The target is a putative NUDIX hydrolase from Nitrososphaeria.

Target sequence: MKDKDHQLQPLNRVTAICNNSHNEILFLRIQEPEKRETLCLPGDLVRYGELIEETLRQSILRQTTLCVEPIDILGIYSNFDSLNGTHIIESVFVCIITNYPEKGLQLGSNQYVWMNREQIDENMTGINVFKIVKDYYSWRNQKSTYWNTKI

Starting nanobody (VHH), numbered sequentially rather than by an antibody scheme: QVQLQESGGGLVQAGGSLRLSCAASGTTRSINLAGWYRQAPGKEREFVATISRSGLTGYADSVKGRFTISRDNAKNTVYLQMNSLKPEDTAVYYCAVNLNSDRDPPLTFNYWGQGTQVTVSS

Here is the predicted structure of the unmutated complex.
């Protein structure tokens, strides 16, 4: 029989760029025990049998209380975390907020931060999330879907 | 200046249908994103439907399967087909758009219509 350890599979994540009326992007703060706080984009692992945009809508609502609608796909990103051995295929959507933020900003004061273009840097987000953010700002002018299949 | 002209509202019996239209005029810019919101008396304005420039649609759960948003880019016009109407659909319906721009504006609805009344009688 073949070695079952060769059956490691990439995870499928769906991720949102949520832009507000002040041209800011929503990030989640991630606290790790011995590390500086990092910023990540909201999203979740795709649930089996669910359309990826539905996973996105439901997960963002649960995580942030924001109602969002995907309006375009930004791109598909393939990333490998050598520390954890985790391979993630990430579908990133550009979203609008359909019920603007009075509801979303009232949950958990420290979990969320809105950041404008000038505030965002790689040290805060790490290289993979920063790449997505740079692609988003380029997308606003070109409207091209991005493909990043290199790890 | 940019004007949004809404039409097609009115009174209809439960189970009936209406088609709302919203035409953008006074601009050469195309619609990047369009949507419909509604507000019933004493309630907050709520999202109904959206359509992106690529044709991707989204709907509030309360209207899925009954309402269809569409657009005619040549006419810079957005439509909302409302079928199987219920008394709880009674509201003022607002058209909202985001127009393409050379500037880097927020991806949000920045032009709003005056609203058209939809009344569904039981």
């Amino acid at each position: 029989m073949k070695d079952k350890d060769h059956q490691l599979q990439p995870l499928n994540r769906v991720t949102a760029i949520c832009n507000n009326s002040h041209n800011e992007i929503l990030f989640l703060r991630i606290q790790e025990p011995e590390k500086r706080e990092t910023l990540c984009l909201p999203g979740d692992l795709v649930r089996y049998g669910e359309l990826i945009e539905e996973t996105l809508r439901q997960s963002i609502l649960r995580q942030t209380t924001l109602c969002v609608e995907p309006i375009d796909i930004l791109g598909i990103y393939s990333n490998f975390d050598s520390l954890n051995g985790t391979h993630i295929i990430e579908s990133v959507f550009v979203c609008i907020i359909t019920n603007y933020p009075e509801k979303g900003l009232q949950l958990g004061s420290n979990q969320y931060v809105w950041m404008n273009r000038e505030q965002i840097d790689e040290n805060m987000t790490g290289i993979n999330v920063f790449k997505i953010v740079k692609d988003y700002y380029s997308w606003r002018n070109q409207k091209s879907t991005y493909w990043n299949t290199k790890i | 200046q940019v004007q949004l002209q809404e039409s097609g509202g009115g009174l209809v019996q439960a189970g009936g249908s209406l088609r709302l239209s919203c035409a953008a005029s006074g601009t050469t810019r195309s619609i990047n994103l369009a949507g419909w919101y509604r507000q019933a008396p004493g309630k907050e304005r709520e999202f109904v439907a959206t359509i992106s420039r690529s044709g991707l649609t989204g709907y509030a759960d309360s209207v899925k399967g009954r309402f269809t948003i569409s657009r005619d880019n040549a006419k810079n016009t957005v439509y909302l087909q409302m079928n199987s109407l219920k008394p709880e659909d009674t509201a003022v319906y607002y058209c909202a758009v985001n127009l393409n721009s050379d500037r880097d504006p927020p991806l949000t609805f920045n032009y709003w219509g005056q609203g058209t009344q939809v009344t569904v009688s039981s």

None of these nanobodies has been made or tested, so every structure and binding effect described here is a computed prediction.

## Candidate 1: R53S

R53S, in the nanobody's CDR2, leaves predicted affinity essentially unchanged. The arginine forms a salt bridge with target D72, but it also lies against target K143, putting like charges close together. Serine makes no lasting contact, while binder L107 picks up target I71. Losing an attraction and a repulsion together may roughly cancel. The starting sequence remains the working design.

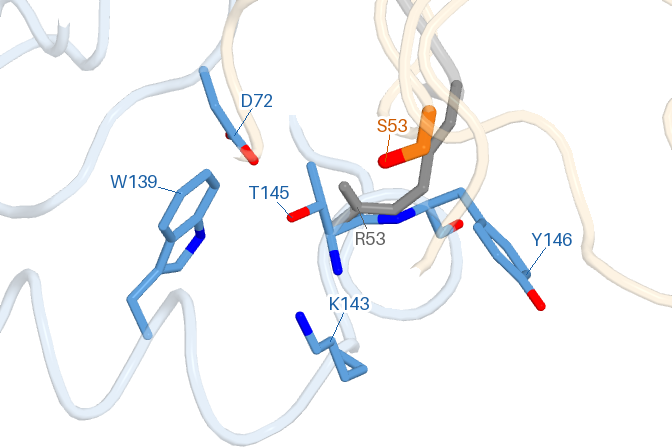
R53S near target D72, W139 and K143, with the old side chain in gray, the new one in orange and target residues in blue. Throughout, dashed lines are the polar contacts of just the one model drawn; the text counts only contacts that most of the models share.

## Candidate 2: D104G

The CDR3 mutation D104G is predicted to weaken binding. The aspartate pairs with R140 on a target helix, and its backbone hydrogen-bonds to target N23. With glycine, the nanobody cannot be placed reliably, so there are no new contacts to read. Removing the charge and loosening the loop could both contribute. We keep D104.

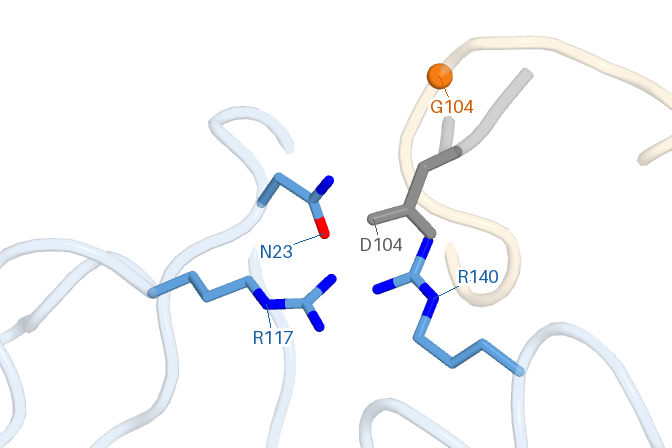
D104G, laid onto the earlier design's pose, with target N23, R117 and R140.

## Candidate 3: R53V

With R53V, the candidate scores level with the working design. Valine gives up the arginine's contacts with target D72 and K143 and finds no stable replacement. Elsewhere, binder L107 gains target I71 and binder L33 loses target I96. A small hydrophobic residue does about as well as a small polar one, suggesting that this position contributes little on balance. The mutation is not kept.

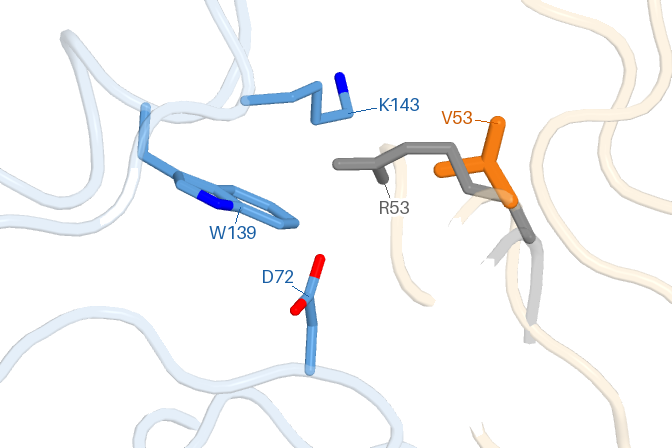
R53V beside target D72, W139 and K143.

## Candidate 4: F109A

F109A, in CDR3, sharply decreases predicted affinity. The phenylalanine rests against I96, a hydrophobic residue on a target strand, and the alanine variant has no dependable docked position. A methyl group cannot cover the same surface, and the ring may also brace CDR3, as aromatic residues near the base of this loop often do. F109 stays.

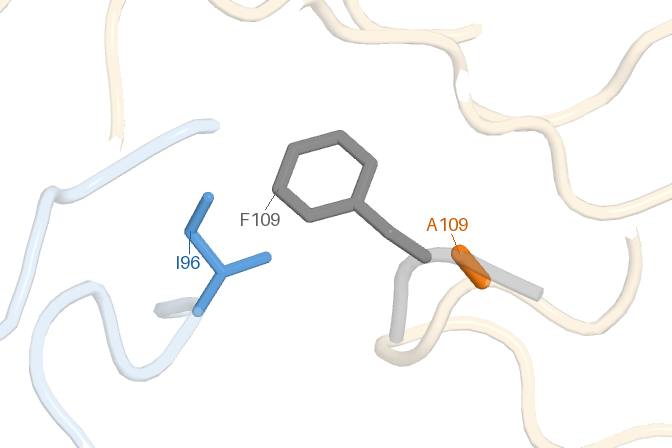
F109A with target I96.

## Candidate 5: S52N and Y59F

Together, the CDR2 mutations S52N and Y59F score below the working design. Binder S52 hydrogen-bonds to the backbone of target I71 and fits closely against that residue. Asparagine keeps the bond but loses the close fit, and binder L56 loses its contact with I71 too. Position 59 only grazes target E69, whether tyrosine or phenylalanine. The contacts suggest that asparagine is too large for this spot, though a cost from Y59F cannot be excluded. Neither is kept.

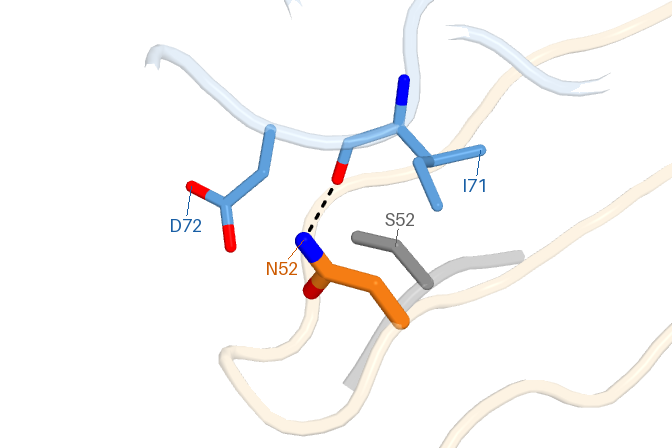
S52N next to target I71 and D72.

## Candidate 6: P106F

Predicted affinity decreases with P106F in CDR3. Proline sits against S21 in a target loop, whereas phenylalanine lies against target N23, and the neighboring binder P105 comes to rest on target R140. The contacts alone do not explain the decline. Possibly the loop needs proline's restricted backbone, or the polar asparagine is a poor partner for an aromatic ring. The working design retains P106.

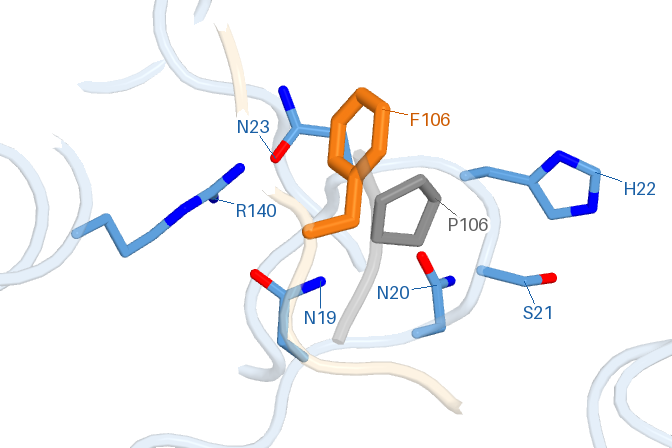
P106F among target N19, S21, N23 and R140.

## Candidate 7: R53Q

R53Q is predicted neither to strengthen nor to weaken binding appreciably. Glutamine loses the salt bridge to target D72 and only brushes target K143. Binder L107 again reaches target I71, and framework E44 gains a salt bridge with target K103, with no net benefit. Serine, valine and glutamine now agree that the arginine's salt bridge is dispensable in this setting. The working design is unchanged.

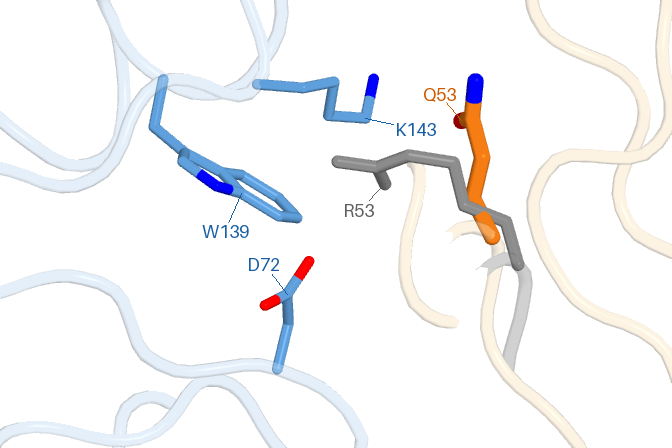
R53Q with target D72, W139 and K143.

## Candidate 8: N32Y

The CDR1 mutation N32Y is predicted to strengthen binding. Asparagine hardly reaches target K143, but tyrosine lies against both K143 and target I71 and hydrogen-bonds to target D72. That chemistry suits a mixed patch: the ring can cover aliphatic carbon while the hydroxyl meets a carboxylate. Binder N100 also gains a hydrogen bond to K143, and the close approach of like charges between binder R53 and K143 disappears. Any of these may contribute to the gain. This candidate becomes the working design.

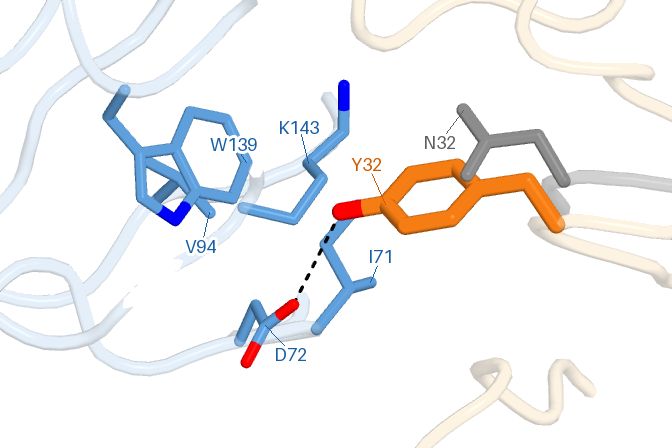
N32Y with target I71, D72, V94, W139 and K143.

## Candidate 9: P105G and L107G

Combining P105G and L107G in CDR3 increases predicted affinity. In the working design, P105 touches target S21, and L107 nestles among target N19, V94, Y136 and W139. After the change, G105 only skims target N19, N23 and R140, while G107 hydrogen-bonds to N19 through its backbone.

The surrounding loop adjusts as well. The backbone of binder D104 bonds to target N19, that of binder D102 bonds to target R140, and binder P106 moves against target V94. Binder Y32 loses its contact with target I71. Glycine allows backbone angles that other residues disfavor, so the likely explanation is that the loop reseats, with proline taking over part of leucine's role. We cannot divide the credit between the mutations, and both enter the working design.

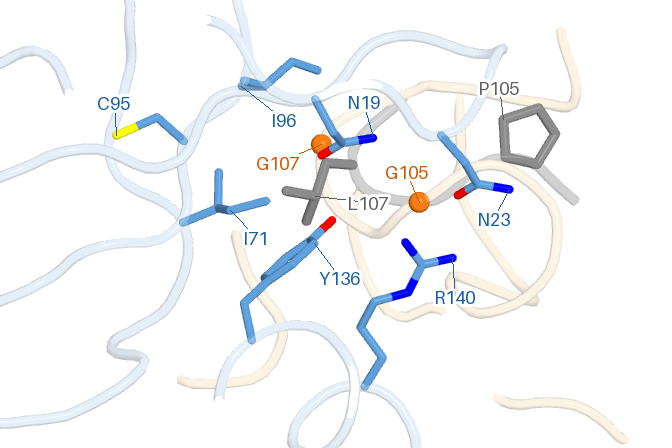
L107G and P105G with target N19, N23, I96, Y136 and R140.

## Candidate 10: R53K and R103V

R53K in CDR2, paired with R103V in CDR3, makes no real difference to predicted affinity. By now R53 has a hydrogen bond to the backbone of target K143, along with its side-chain contact there and its salt bridge to target D72. Lysine holds none of these despite its similar charge. At binder position 103, a backbone hydrogen bond switches from target N23 to target R140, and binder S54 gains one to the backbone of target I71. Both arginines seem replaceable, although opposing effects could be cancelling. Neither mutation is carried forward.

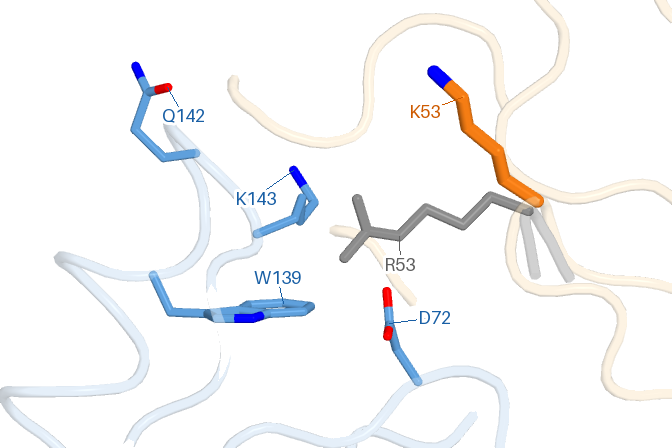
R53K near target D72, W139, Q142 and K143.

## Candidate 11: T50N

The CDR2 mutation T50N scores far below the working design. Threonine fits against E69 on a target strand, and with asparagine the model finds no convincing arrangement of the complex. An amide might seem a good partner for glutamate, but the original contact is a matter of packing. The compact, branched shape of threonine probably matters more than added hydrogen-bonding capacity. T50 is retained.

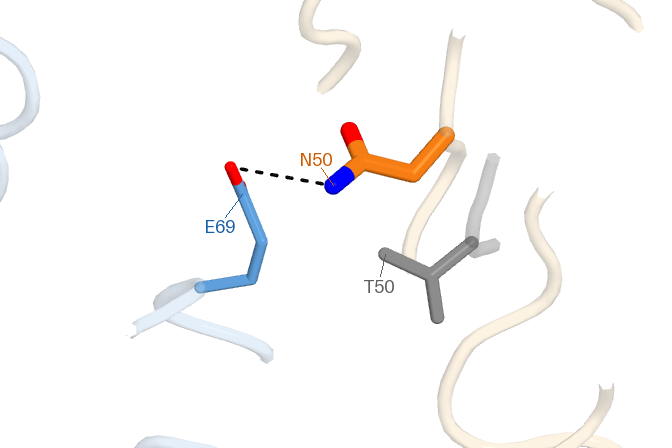
T50N beside target E69.

## Candidate 12: L33R and G58A

L33R in CDR1 and G58A in CDR2 are together predicted to weaken binding greatly. Binder L33 bridges the hydrophobic target residues I71 and I96, while G58 lies just within reach of target E69. The variant's position on the target is too uncertain to assign contacts. Forcing a long, charged side chain against those isoleucines is the more obvious suspect, but alanine could also crowd the interface or strain CDR2. Both are discarded.

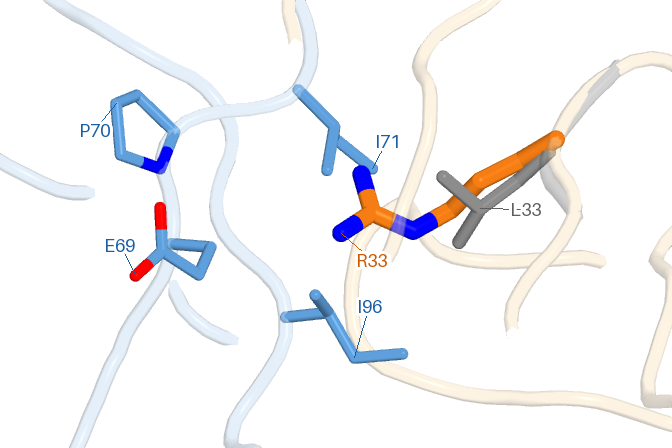
L33R, laid onto the earlier design's pose, with target E69, P70, I71 and I96.

## Candidate 13: Y32L and L33N

With the adjacent CDR1 mutations Y32L and L33N, predicted affinity falls. Leucine at 32 has no hydroxyl for target D72, leaves target K143 and merely grazes target T145. Asparagine at 33 still meets target I71 but no longer I96.

The changes spread: binder R53 loses its hydrogen bond to the K143 backbone, and binder D104 and G107 lose theirs to target N19, with G107 bonding to the backbone of target I97 instead. Either mutation could be responsible, since each gives up a well-matched contact. We keep Y32 and L33.

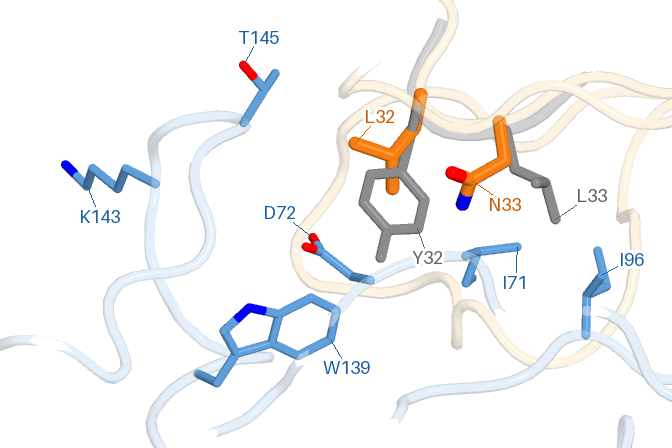
Y32L and L33N with target I71, D72, I96, K143 and T145.

## Candidate 14: R103D and T108V

The CDR3 pair R103D and T108V scores above the working design. The contacts do not show why: binder position 103 keeps its backbone hydrogen bond to target N23, and valine at 108 lies against target N20 and S21 just as threonine does. Aspartate may suit the electrostatics near target R140, or replacing threonine's hydroxyl with a methyl may make that side chain cheaper to bury. Neither mutation is tested alone, and both join the working design.

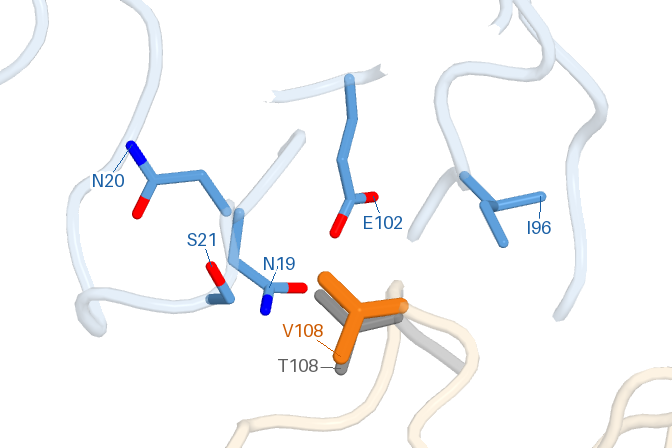
T108V with target N19, N20, S21 and I96.

## Candidate 15: V108G

V108G, in CDR3, lowers predicted affinity. Glycine gives up valine's contacts with target N20 and S21 and has only a glancing contact with target I96. Binder D104 and G107 lose their backbone hydrogen bonds to target N19, and binder N100 loses its bond to target K143. A branched side chain here, whether threonine or valine, appears to hold the flexible loop in register. V108 stays.

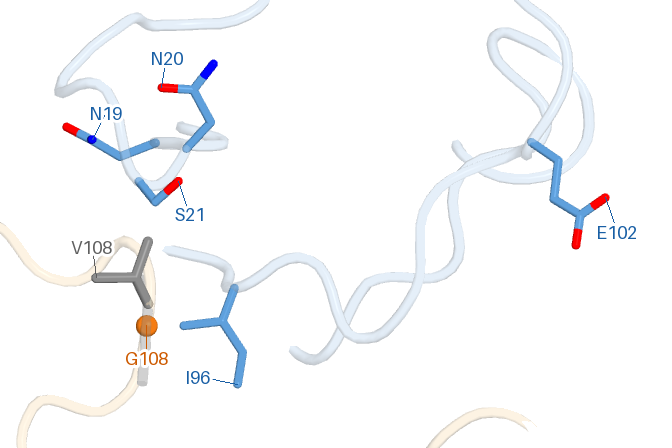
V108G with target N19, N20, S21 and I96.

## What this target wants from a binder

The best design is candidate 14, which carries N32Y, R103D, P105G, L107G and T108V. It scores far above the starting nanobody, and its interface is modelled with confidence.

Final sequence: QVQLQESGGGLVQAGGSLRLSCAASGTTRSIYLAGWYRQAPGKEREFVATISRSGLTGYADSVKGRFTISRDNAKNTVYLQMNSLKPEDTAVYYCAVNLNSDDDGPGVFNYWGQGTQVTVSS

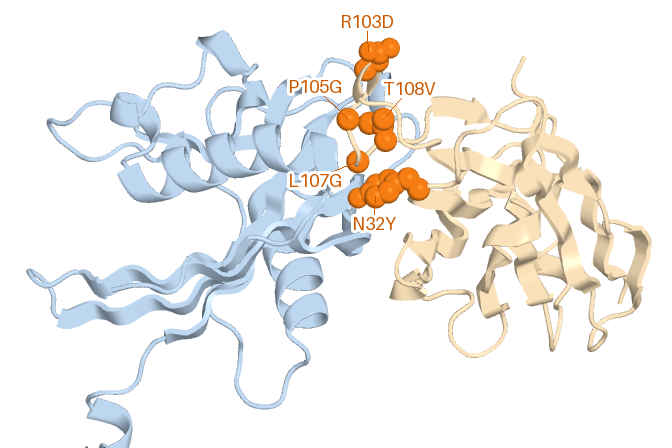
The final complex, with the target in pale blue, the binder in pale orange and side chains that differ from the start as orange spheres.

The predictions favor hydrophobic cover for target I71 and I96, supplied by binder L33 and F109. Beside it, they favor compact side chains in CDR2: T50 against target E69, and probably S52 at the backbone of target I71. Tyrosine at binder position 32 suits target D72 and K143, offering both a hydroxyl and a ring, whereas position 53 tolerates varied chemistry. Framework residues Y37, R45, F47 and W112 extend the modelled interface around target T98 and Y100, though no mutation tests them.

In CDR3, the predictions favor a loop that presents its backbone to target N19, N23 and R140. The preferred version has glycines at 105 and 107 flanking P106, which sits among target V94, Y136, W139 and R140. It also has aspartates at 103 and 104, and a branched V108 against target N20 and S21.

The predictions argue against shrinking binder F109, replacing T50 with asparagine or putting an aromatic ring at 106. Polar or charged residues at 33 also look unfavorable, though they appear only alongside other mutations. Glycine has to be placed with care: it is favored at 105 and 107 together, but disfavored at 104 in the starting loop and at 108 in the reshaped one.